# Side-chain swaps in a nanobody against *Shewanella* [ribosomal protein bS18]-alanine N-acetyltransferase

Target sequence: MIKPEPYIIRPLMEADLDAMAKIETSAHSHPWSLANLADCFGRLYHGIGLFVTQESMPETLVGFALVQQIVDEASLLDICISPERQGLGLGRQLMAQLIQDAISREAVVIMLEVRESNFGAIQLYQSLGFIEVSRRKNYYQTPIGNEDAILMDLALV

Starting nanobody, numbered sequentially along the chain: QVQLQESGGGLVQAGGSLRLSCAASGRTSSLAAMGWFRQAPGKEREFVATVLLVINFTVYADFVKGRFTLSRDNAKNMVYLQMNSLKPEDTAVYYCGAGKNLYLFRSAESYDYWGQGTQVTVSS

Backbone model:
Amino acid sequence: MIKPEPYIIRPLMEADLDAMAKIETSAHSHPWSLANLADCFGRLYHGIGLFVTQESMPETLVGFALVQQIVDEASLLDICISPERQGLGLGRQLMAQLIQDAISREAVVIMLEVRESNFGAIQLYQSLGFIEVSRRKNYYQTPIGNEDAILMDLALV
Amino acid sequence: QVQLQESGGGLVQAGGSLRLSCAASGRTSSLAAMGWFRQAPGKEREFVATVLLVINFTVYADFVKGRFTLSRDNAKNMVYLQMNSLKPEDTAVYYCGAGKNLYLFRSAESYDYWGQGTQVTVSS
């Protein structure tokens, strides 16, 4: 492994939108549109970004997560890490922060949807206490066909 | 697989302070939460405070806000409860609990391991 880069996590700002779209496009086969990403800066949305701060250069966005919270129910709408930085535990760091933030906003549950083939993410979520609550057949489209979504909840209260 | 050992209880005057300690041993790498509950005579076990180890975040019950502080020593697998401004109503057996995930972390039923408890008595 190369030496660890220093990372910070901070709230996303609208100035981060273009960087978010680049990561979204590179990380997903059916990425959200720029307009969909832009909609997540409204009142009920809580976006966090993971940034590299090495050198005297401006920080570089390398991952993000988008949460919508309506009253006491939080939904993880999107989480992605730049492909060149996947496999380094950065998704877990984003999960840790979004859970802390949801608890601080008095959420009683955090909900998410995940592709059934994403075994690594599912294992991570289960280790945190997320439990499968249902499945939606053929929910995600892939280049080789459709796959199910697994709906998982972390009950906090 | 995980053993918890409490210490630091005792008798203290109202307004005084105590520091409880909980040492975890065994397969501690699987723990996601470690914290304190208390039980007064005739009452159910009540949530006091917990550190959510996997996300490094501490949560307190509303009644202890500002009086108790939970801290940890990661190298020693120790969790401490500093209790200040103690009241007679804080008299209870204090139990250290540890859980494997964050599911319902304010509920005693969600914790997998328990210590034997340590008595805290606050005299008026």
């Amino acid at each position: 492994m190369i030496k660890p880069e220093p990372y910070i996590i901070r709230p996303l700002m609208e100035a981060d939108l273009d960087a978010m779209a680049k990561i979204e496009t590179s990380a997903h086969s059916h990425p959200w549109s720029l307009a969909n990403l832009a909609d997540c800066f409204g009142r009920l949305y809580h976006g966090i970004g993971l940034f590299v701060t090495q050198e005297s250069m401006p920080e570089t966005l390398v991952g993000f997560a988008l949460v919508q919270q309506i009253v006491d129910e939080a939904s993880l709408l999107d989480i992605c890490i730049s492909p060149e930085r996947q496999g380094l535990g950065l998704g877990r760091q984003l999960m840790a922060q979004l859970i802390q933030d949801a608890i601080s906003r008095e959420a009683v549950v955090i909900m998410l949807e995940v592709r059934e083939s994403n075994f690594g993410a599912i294992q991570l979520y289960q280790s945190l206490g997320f439990i499968e609550v249902s499945r939606r057949k053929n929910y995600y489209q892939t280049p080789i066909g459709n796959e199910d979504a697994i709906l998982m909840d972390l009950a906090l209260v | 697989q995980v053993q918890l050992q409490e210490s630091g209880g005792g008798l203290v005057q109202a307004g005084g302070s105590l520091r409880l300690s909980c040492a975890a041993s065994g397969r501690t790498s699987s723990l996601a939460a470690m914290g304190w509950f208390r039980q007064a005579p005739g009452k159910e076990r009540e949530f006091v405070a917990t550190v959510l180890l996997v996300i490094n975040f501490t949560v307190y019950a509303d009644f202890v806000k500002g009086r108790f502080t939970l801290s940890r020593d990661n190298a020693k697998n120790m969790v401490y409860l500093q209790m200040n401004s103690l009241k007679p109503e804080d008299t209870a057996v204090y139990y250290c609990g540890a859980g494997k995930n964050l599911y319902l972390f304010r509920s005693a039923e969600s914790y997998d391991y328990w210590g034997q408890g340590t008595q805290v008595t606050v005299s008026s």

Every structure and binding outcome here comes from computation rather than experiment.

## Y103R

The binder's Tyr103, in CDR3, rests against the target's Ile131 and Ala155. Once Y103R is made, binding is expected to increase greatly over the starting design.

Arg103 keeps the contact with Ile131, takes over the Gly129 contact from the binder's Asn101, and hydrogen-bonds to the backbones of the target's Gly129 and Asp153. It also forms a salt bridge with Asp153. Its positive, hydrogen-donating tip probably suits this acidic spot. The mutant becomes the working design.

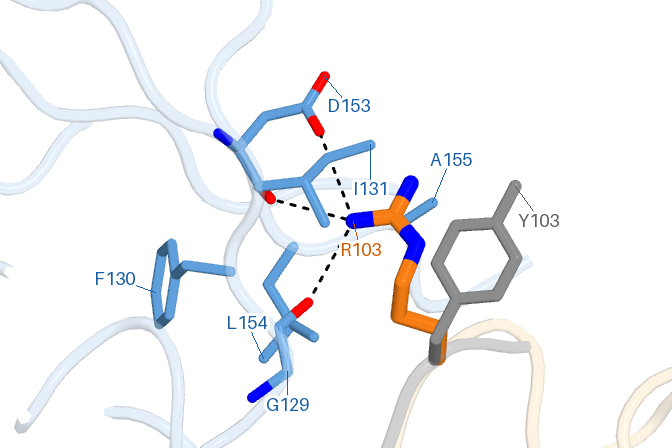
Y103R, with the old side chain in gray, the new one in orange, and target residues including Gly129, Ile131 and Asp153 in blue. Here and below, any dashes link polar atoms that lie close in one sampled model; some don't hold up in repeat predictions, and the text doesn't count them.

## R103M

This swap puts methionine in place of the arginine that links to the target's Gly129, Ile131 and Asp153. Introduce R103M and what you get is a steep decline in predicted binding.

The mutant cannot be placed reliably on the target. Methionine is long and flexible but lacks arginine's charge and hydrogen-bond donors, so reach alone seems insufficient. Arg103 stays.

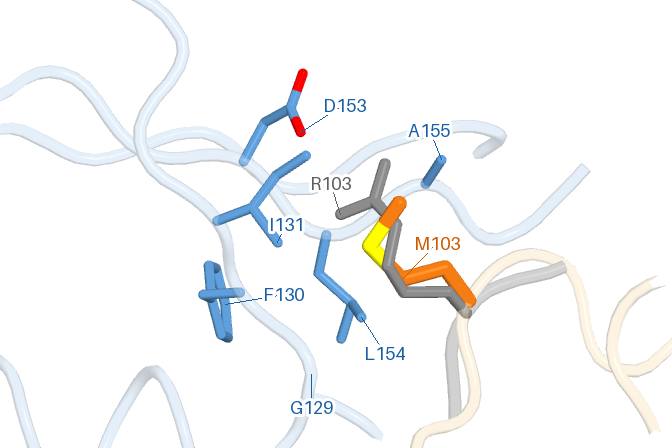
R103M laid onto the earlier pose, beside the target's Gly129, Ile131 and Asp153.

## F57L

In CDR2, Phe57 lies against Gln100 and Ile103 on a target helix. Were the binder to take on F57L, the predicted result would be a loss of binding strength.

Leu57 touches the same residues, but the binder's Ile55 loses its backbone hydrogen bond to Gln100, and packing against the target's Gly129 passes from Arg103 back to Asn101. The shorter, forked leucine may sit less well on the helix. Phe57 is kept.

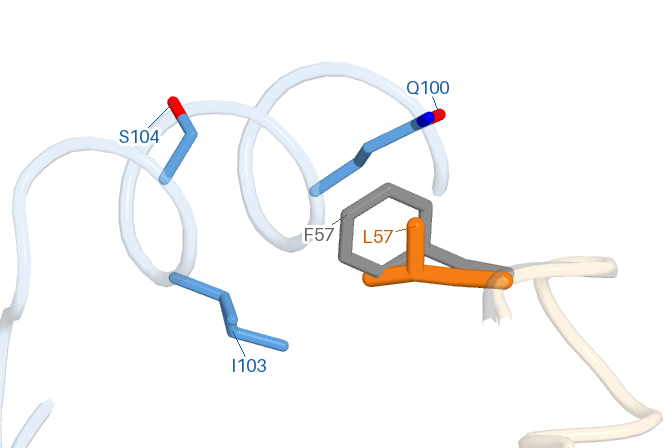
F57L with the target's Gln100, Ile103 and Ser104.

## F105W

Phe105 in CDR3 contacts the target's Ile103 and Leu156. In modelled binding, F105W versus the working design ends with the advantage to the working design.

Trp105 reaches no new partners, and the binder's Arg106 loses its hydrogen bond to the Leu156 backbone. The larger ring may fit awkwardly, though the contacts do not establish the cause. Phe105 remains.

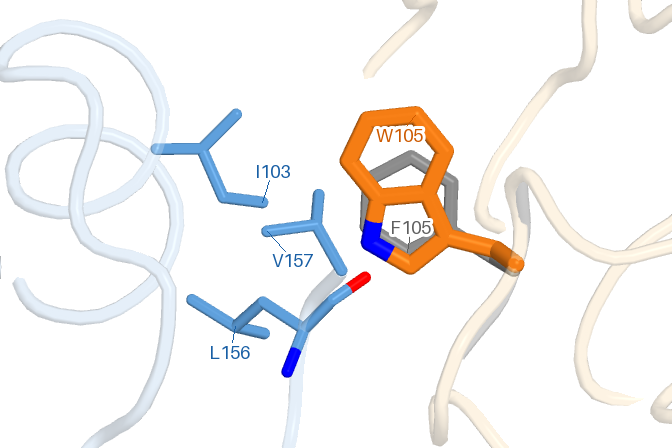
F105W with the target's Ile103, Leu156 and Val157.

## L102I

In the working design, Leu102 of CDR3 leans on Leu154 in a target strand. With L102I, predicted binding comes out much stronger.

Ile102 also meets Leu154, while the binder's Arg106 gives up its hydrogen bond to the target's Leu156, so that bond appears dispensable. The contacts do not explain the gain. Possibly isoleucine, which branches next to the backbone and favors extended conformations, steadies the loop. The swap is carried forward alongside Y103R.

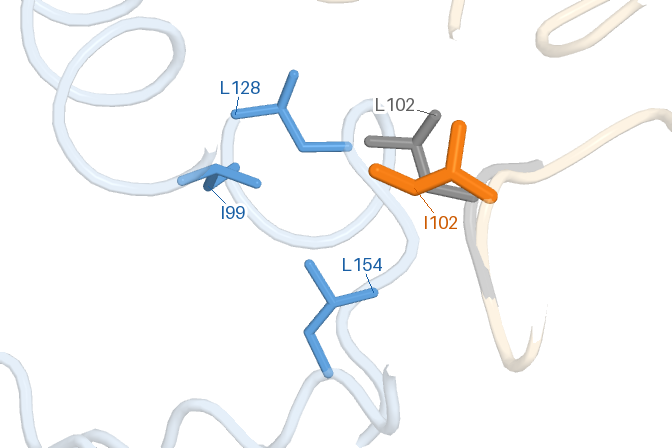
L102I with the target's Ile99, Leu128 and Leu154.

## L104I

Leu104 in CDR3 makes a backbone-to-backbone hydrogen bond with the target's Ala155 and nestles against Ala155 and Val157. Once L104I is in place, binding is expected to fall far below that of the working design.

No dependable binding arrangement emerges. Branching so close to the main chain may crowd the pairing with Ala155, a reminder that the same swap can act very differently at nearby positions. Leu104 is retained.

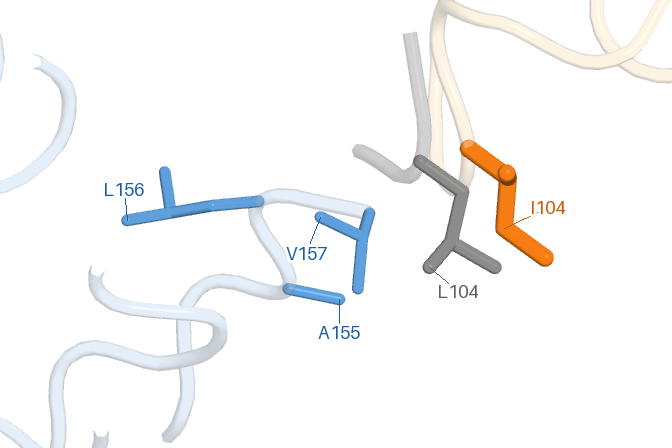
L104I with the target's Ala155, Leu156 and Val157.

## N56D/S110A

Asn56 in CDR2 only grazes the target's Gln100, and Ser110 in CDR3 has no lasting contact with the target. Introduce N56D/S110A and you get an improvement in predicted binding.

Asp56 and Ala110 are just as peripheral, so the contacts offer no explanation. An effect on loop shape or overall charge is possible, but neither swap can be credited alone. Both join the working design.

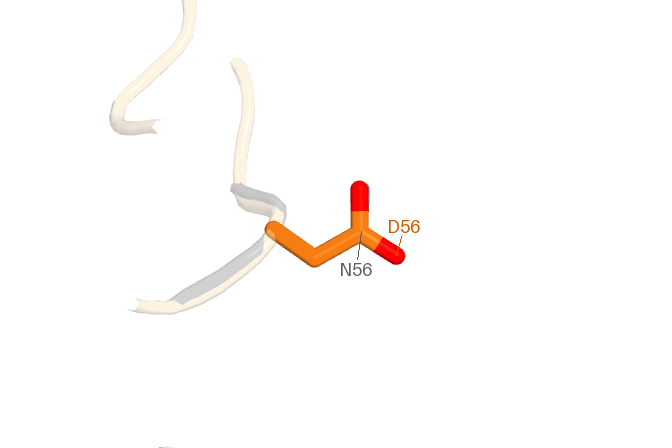
The N56D swap, with no target residue near enough to be drawn.

## F57G

Glycine removes the ring that the binder's Phe57 sets against the target's Gln100 and Ile103. Were the binder to adopt F57G, the result would be a large loss of computed binding.

Gly57 makes no persistent contact, and although the binder's Ile55 now packs against Gln100, this evidently does not compensate. The helix surface probably needs a side chain to cover it. The working design is unchanged.

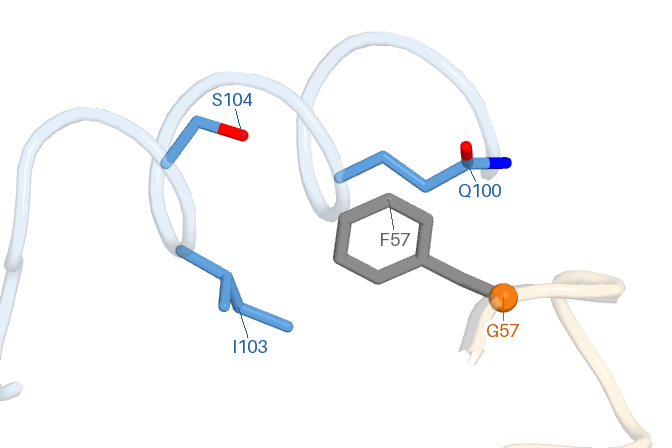
F57G with the target's Gln100, Ile103 and Ser104.

## F57M

Here a flexible, sulfur-containing chain replaces the Phe57 ring that covers the target's Gln100 and Ile103. F57M versus the working design is about a tie in predicted binding.

Met57 preserves those contacts, and the binder's Ile55 adds packing against Gln100. Aromaticity seems optional: unbranched methionine may follow the helix surface in a way that leucine cannot. With no clear gain, Phe57 stays.

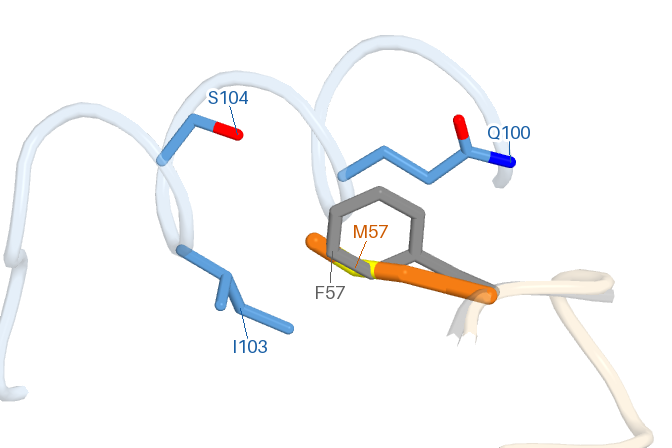
F57M with the target's Gln100, Ile103 and Ser104.

## F57H

Histidine offers the target's Gln100 and Ile103 a different ring from that of the binder's Phe57. With F57H, modelled binding comes out far weaker than for the working design.

The mutant's position on the target is uncertain. Histidine is smaller and more polar than phenylalanine, which likely makes it a poor partner for the nonpolar Ile103. The swap is dropped.

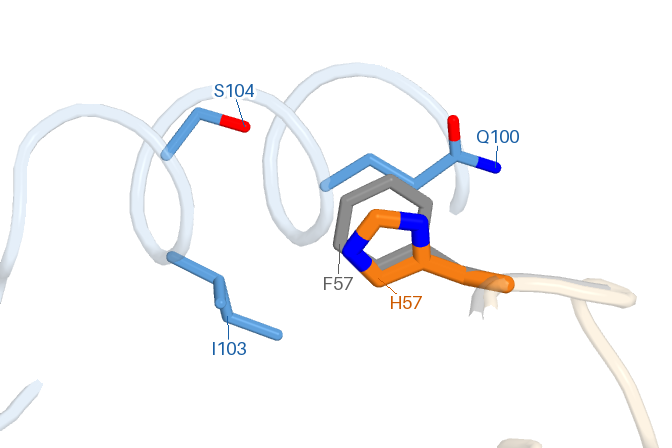
F57H laid onto the earlier pose, beside the target's Gln100, Ile103 and Ser104.

## L104G

The binder's Leu104 pairs its backbone with the target's Ala155 and touches both Ala155 and Val157. Once L104G removes the side chain, binding is expected to decrease relative to the working design.

The backbone pairing survives, but the packing disappears, as does Arg103's hydrogen bond to the target's Gly129. The binder's Phe105 and Arg106 regain contact with the target's Leu156 without making up the difference. Leucine's nonpolar bulk thus seems to contribute, and Leu104 is kept.

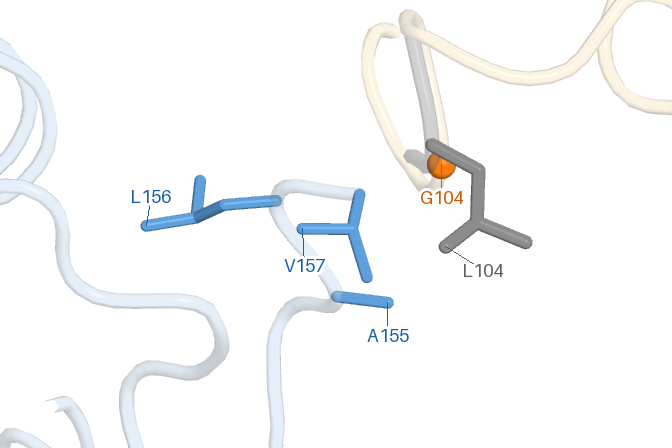
L104G with the target's Ala155, Leu156 and Val157.

## D56N/L104F

This mutant reverts Asp56, which brushes the target's Gln100, and enlarges Leu104, which sits on the target's Ala155 and Val157. Introduce D56N/L104F and you get essentially no shift in predicted binding.

Asn56 stays at the fringe, Phe104 reproduces leucine's backbone bond and packing, and the binder's Phe105 picks up the target's Leu156. Position 104 appears to have room for a ring, although the swaps could be offsetting each other. Neither is carried forward.

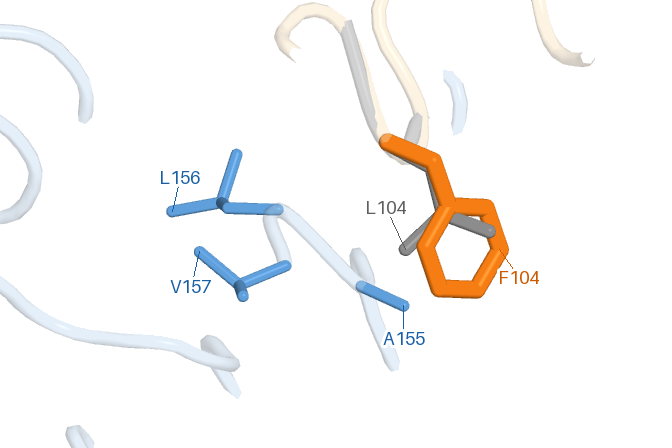
L104F with the target's Ala155, Leu156 and Val157.

## N101P

Asn101 in CDR3 now makes only glancing contact with the target's Gly129. Were the binder to take on N101P, the predicted result would be a severe loss of binding.

No trustworthy complex is obtained. Proline restricts the backbone and removes its amide hydrogen, which may distort the loop just ahead of the contacting residues 102 to 105. Asn101 remains.

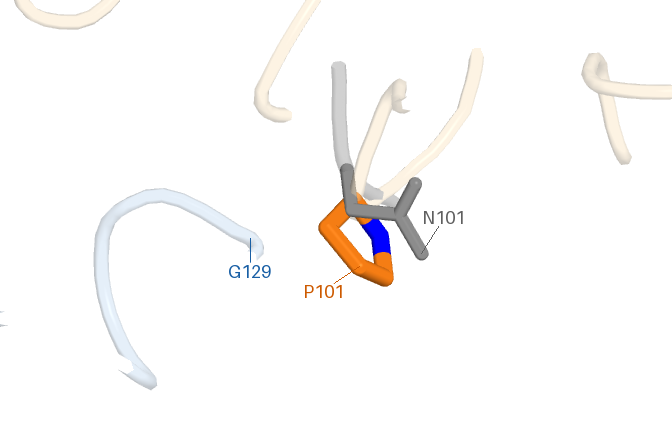
N101P laid onto the earlier pose, beside the target's Gly129.

## L52Y

Leu52 in CDR2 scarcely reaches the target's Ile103. Set L52Y against the working design, and the advantage in computed binding goes to the working design by a wide margin.

The nanobody docks differently, with Tyr52 against the target's Leu44 and Ile70. The bulkier ring may not fit the original arrangement, so these new contacts likely reflect displacement. Leu52 stays.

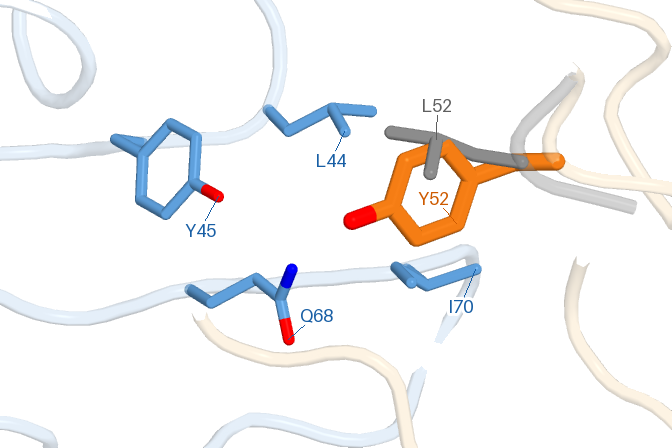
L52Y with the old binder laid onto the new pose, near the target's Leu44, Tyr45, Gln68 and Ile70.

## I55Y

Ile55 in CDR2 tucks against Ala96 and Ile99 of the target helix, and its backbone hydrogen-bonds to Gln100. With I55Y, predicted binding comes out much weaker than for the working design.

The mutant finds no well-defined placement. Tyrosine's long ring and hydroxyl probably suit this small nonpolar patch poorly. Ile55 is retained.

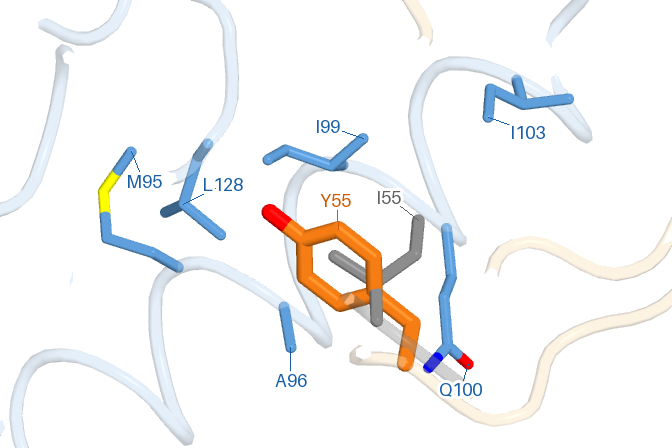
I55Y laid onto the earlier pose, with target residues including Ala96, Ile99 and Gln100.

## R103A

The binder's Arg103 holds its salt bridge to the target's Asp153 and its hydrogen bonds to the Gly129 and Asp153 backbones, while lying along Gly129, Ile131, Leu154 and Ala155. Once R103A is made, binding is expected to decrease relative to the working design.

Ala103 merely skims Leu154 and Ala155, and the missing polar bonds and packing probably account for the decline. Arg103 is kept.

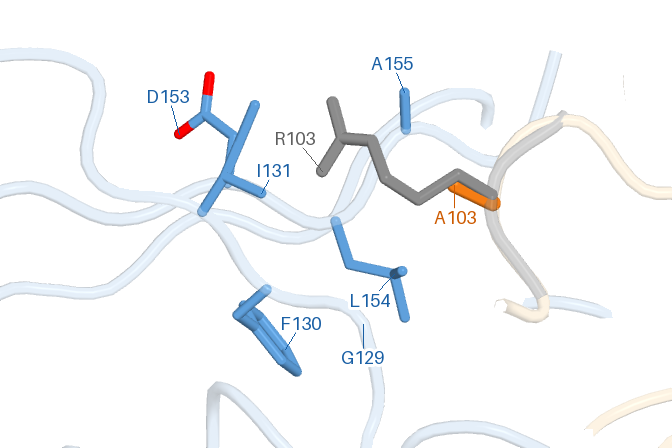
R103A with target residues including Gly129, Asp153, Leu154 and Ala155.

## The final design

The best design overall is N56D/L102I/Y103R/S110A. It has a confidently modelled interface and is predicted to bind far better than the starting nanobody.

Final sequence: QVQLQESGGGLVQAGGSLRLSCAASGRTSSLAAMGWFRQAPGKEREFVATVLLVIDFTVYADFVKGRFTLSRDNAKNMVYLQMNSLKPEDTAVYYCGAGKNIRLFRSAEAYDYWGQGTQVTVSS

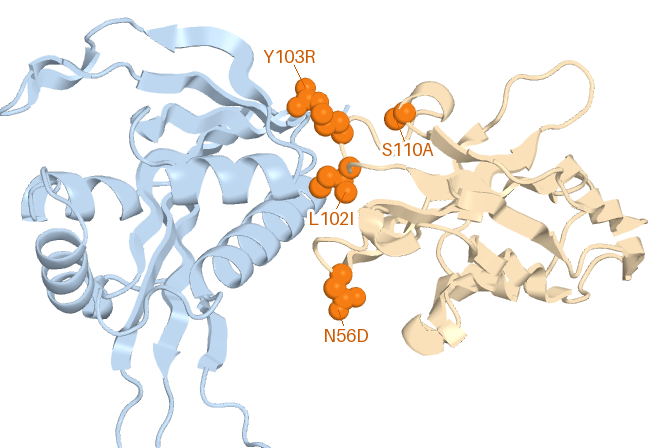
The whole final complex, with the target in pale blue, the binder in pale orange and the side chains that differ from the start as orange spheres.

## What this target wants from a binder

In CDR3, the predictions favor arginine at binder position 103, where it can engage the target's Asp153 and nearby backbone; tyrosine, methionine and alanine all fare worse. Nonpolar residues flank it. Isoleucine is preferred to leucine at 102, against the target's Leu154, and phenylalanine to tryptophan at 105, against the target's Ile103. Position 104 calls for leucine, or possibly phenylalanine, to cover the target's Ala155 and Val157 while preserving the backbone pairing.

In CDR2, the predictions favor nonpolar cover for the target's helices. Val54 meets the target's Leu128, Ile55 fits against Ala96 and Ile99, and phenylalanine or methionine at 57 spans Gln100 and Ile103. The binder's Asp56 and, in CDR3, Ala110 are favored as a pair, for reasons that remain unclear.

The models argue against glycine, histidine or leucine at 57, isoleucine or glycine at 104, and tyrosine at 55. They also warn against tyrosine at 52 and proline at 101: even a position that hardly meets the target may be unable to accept extra bulk or a constrained backbone.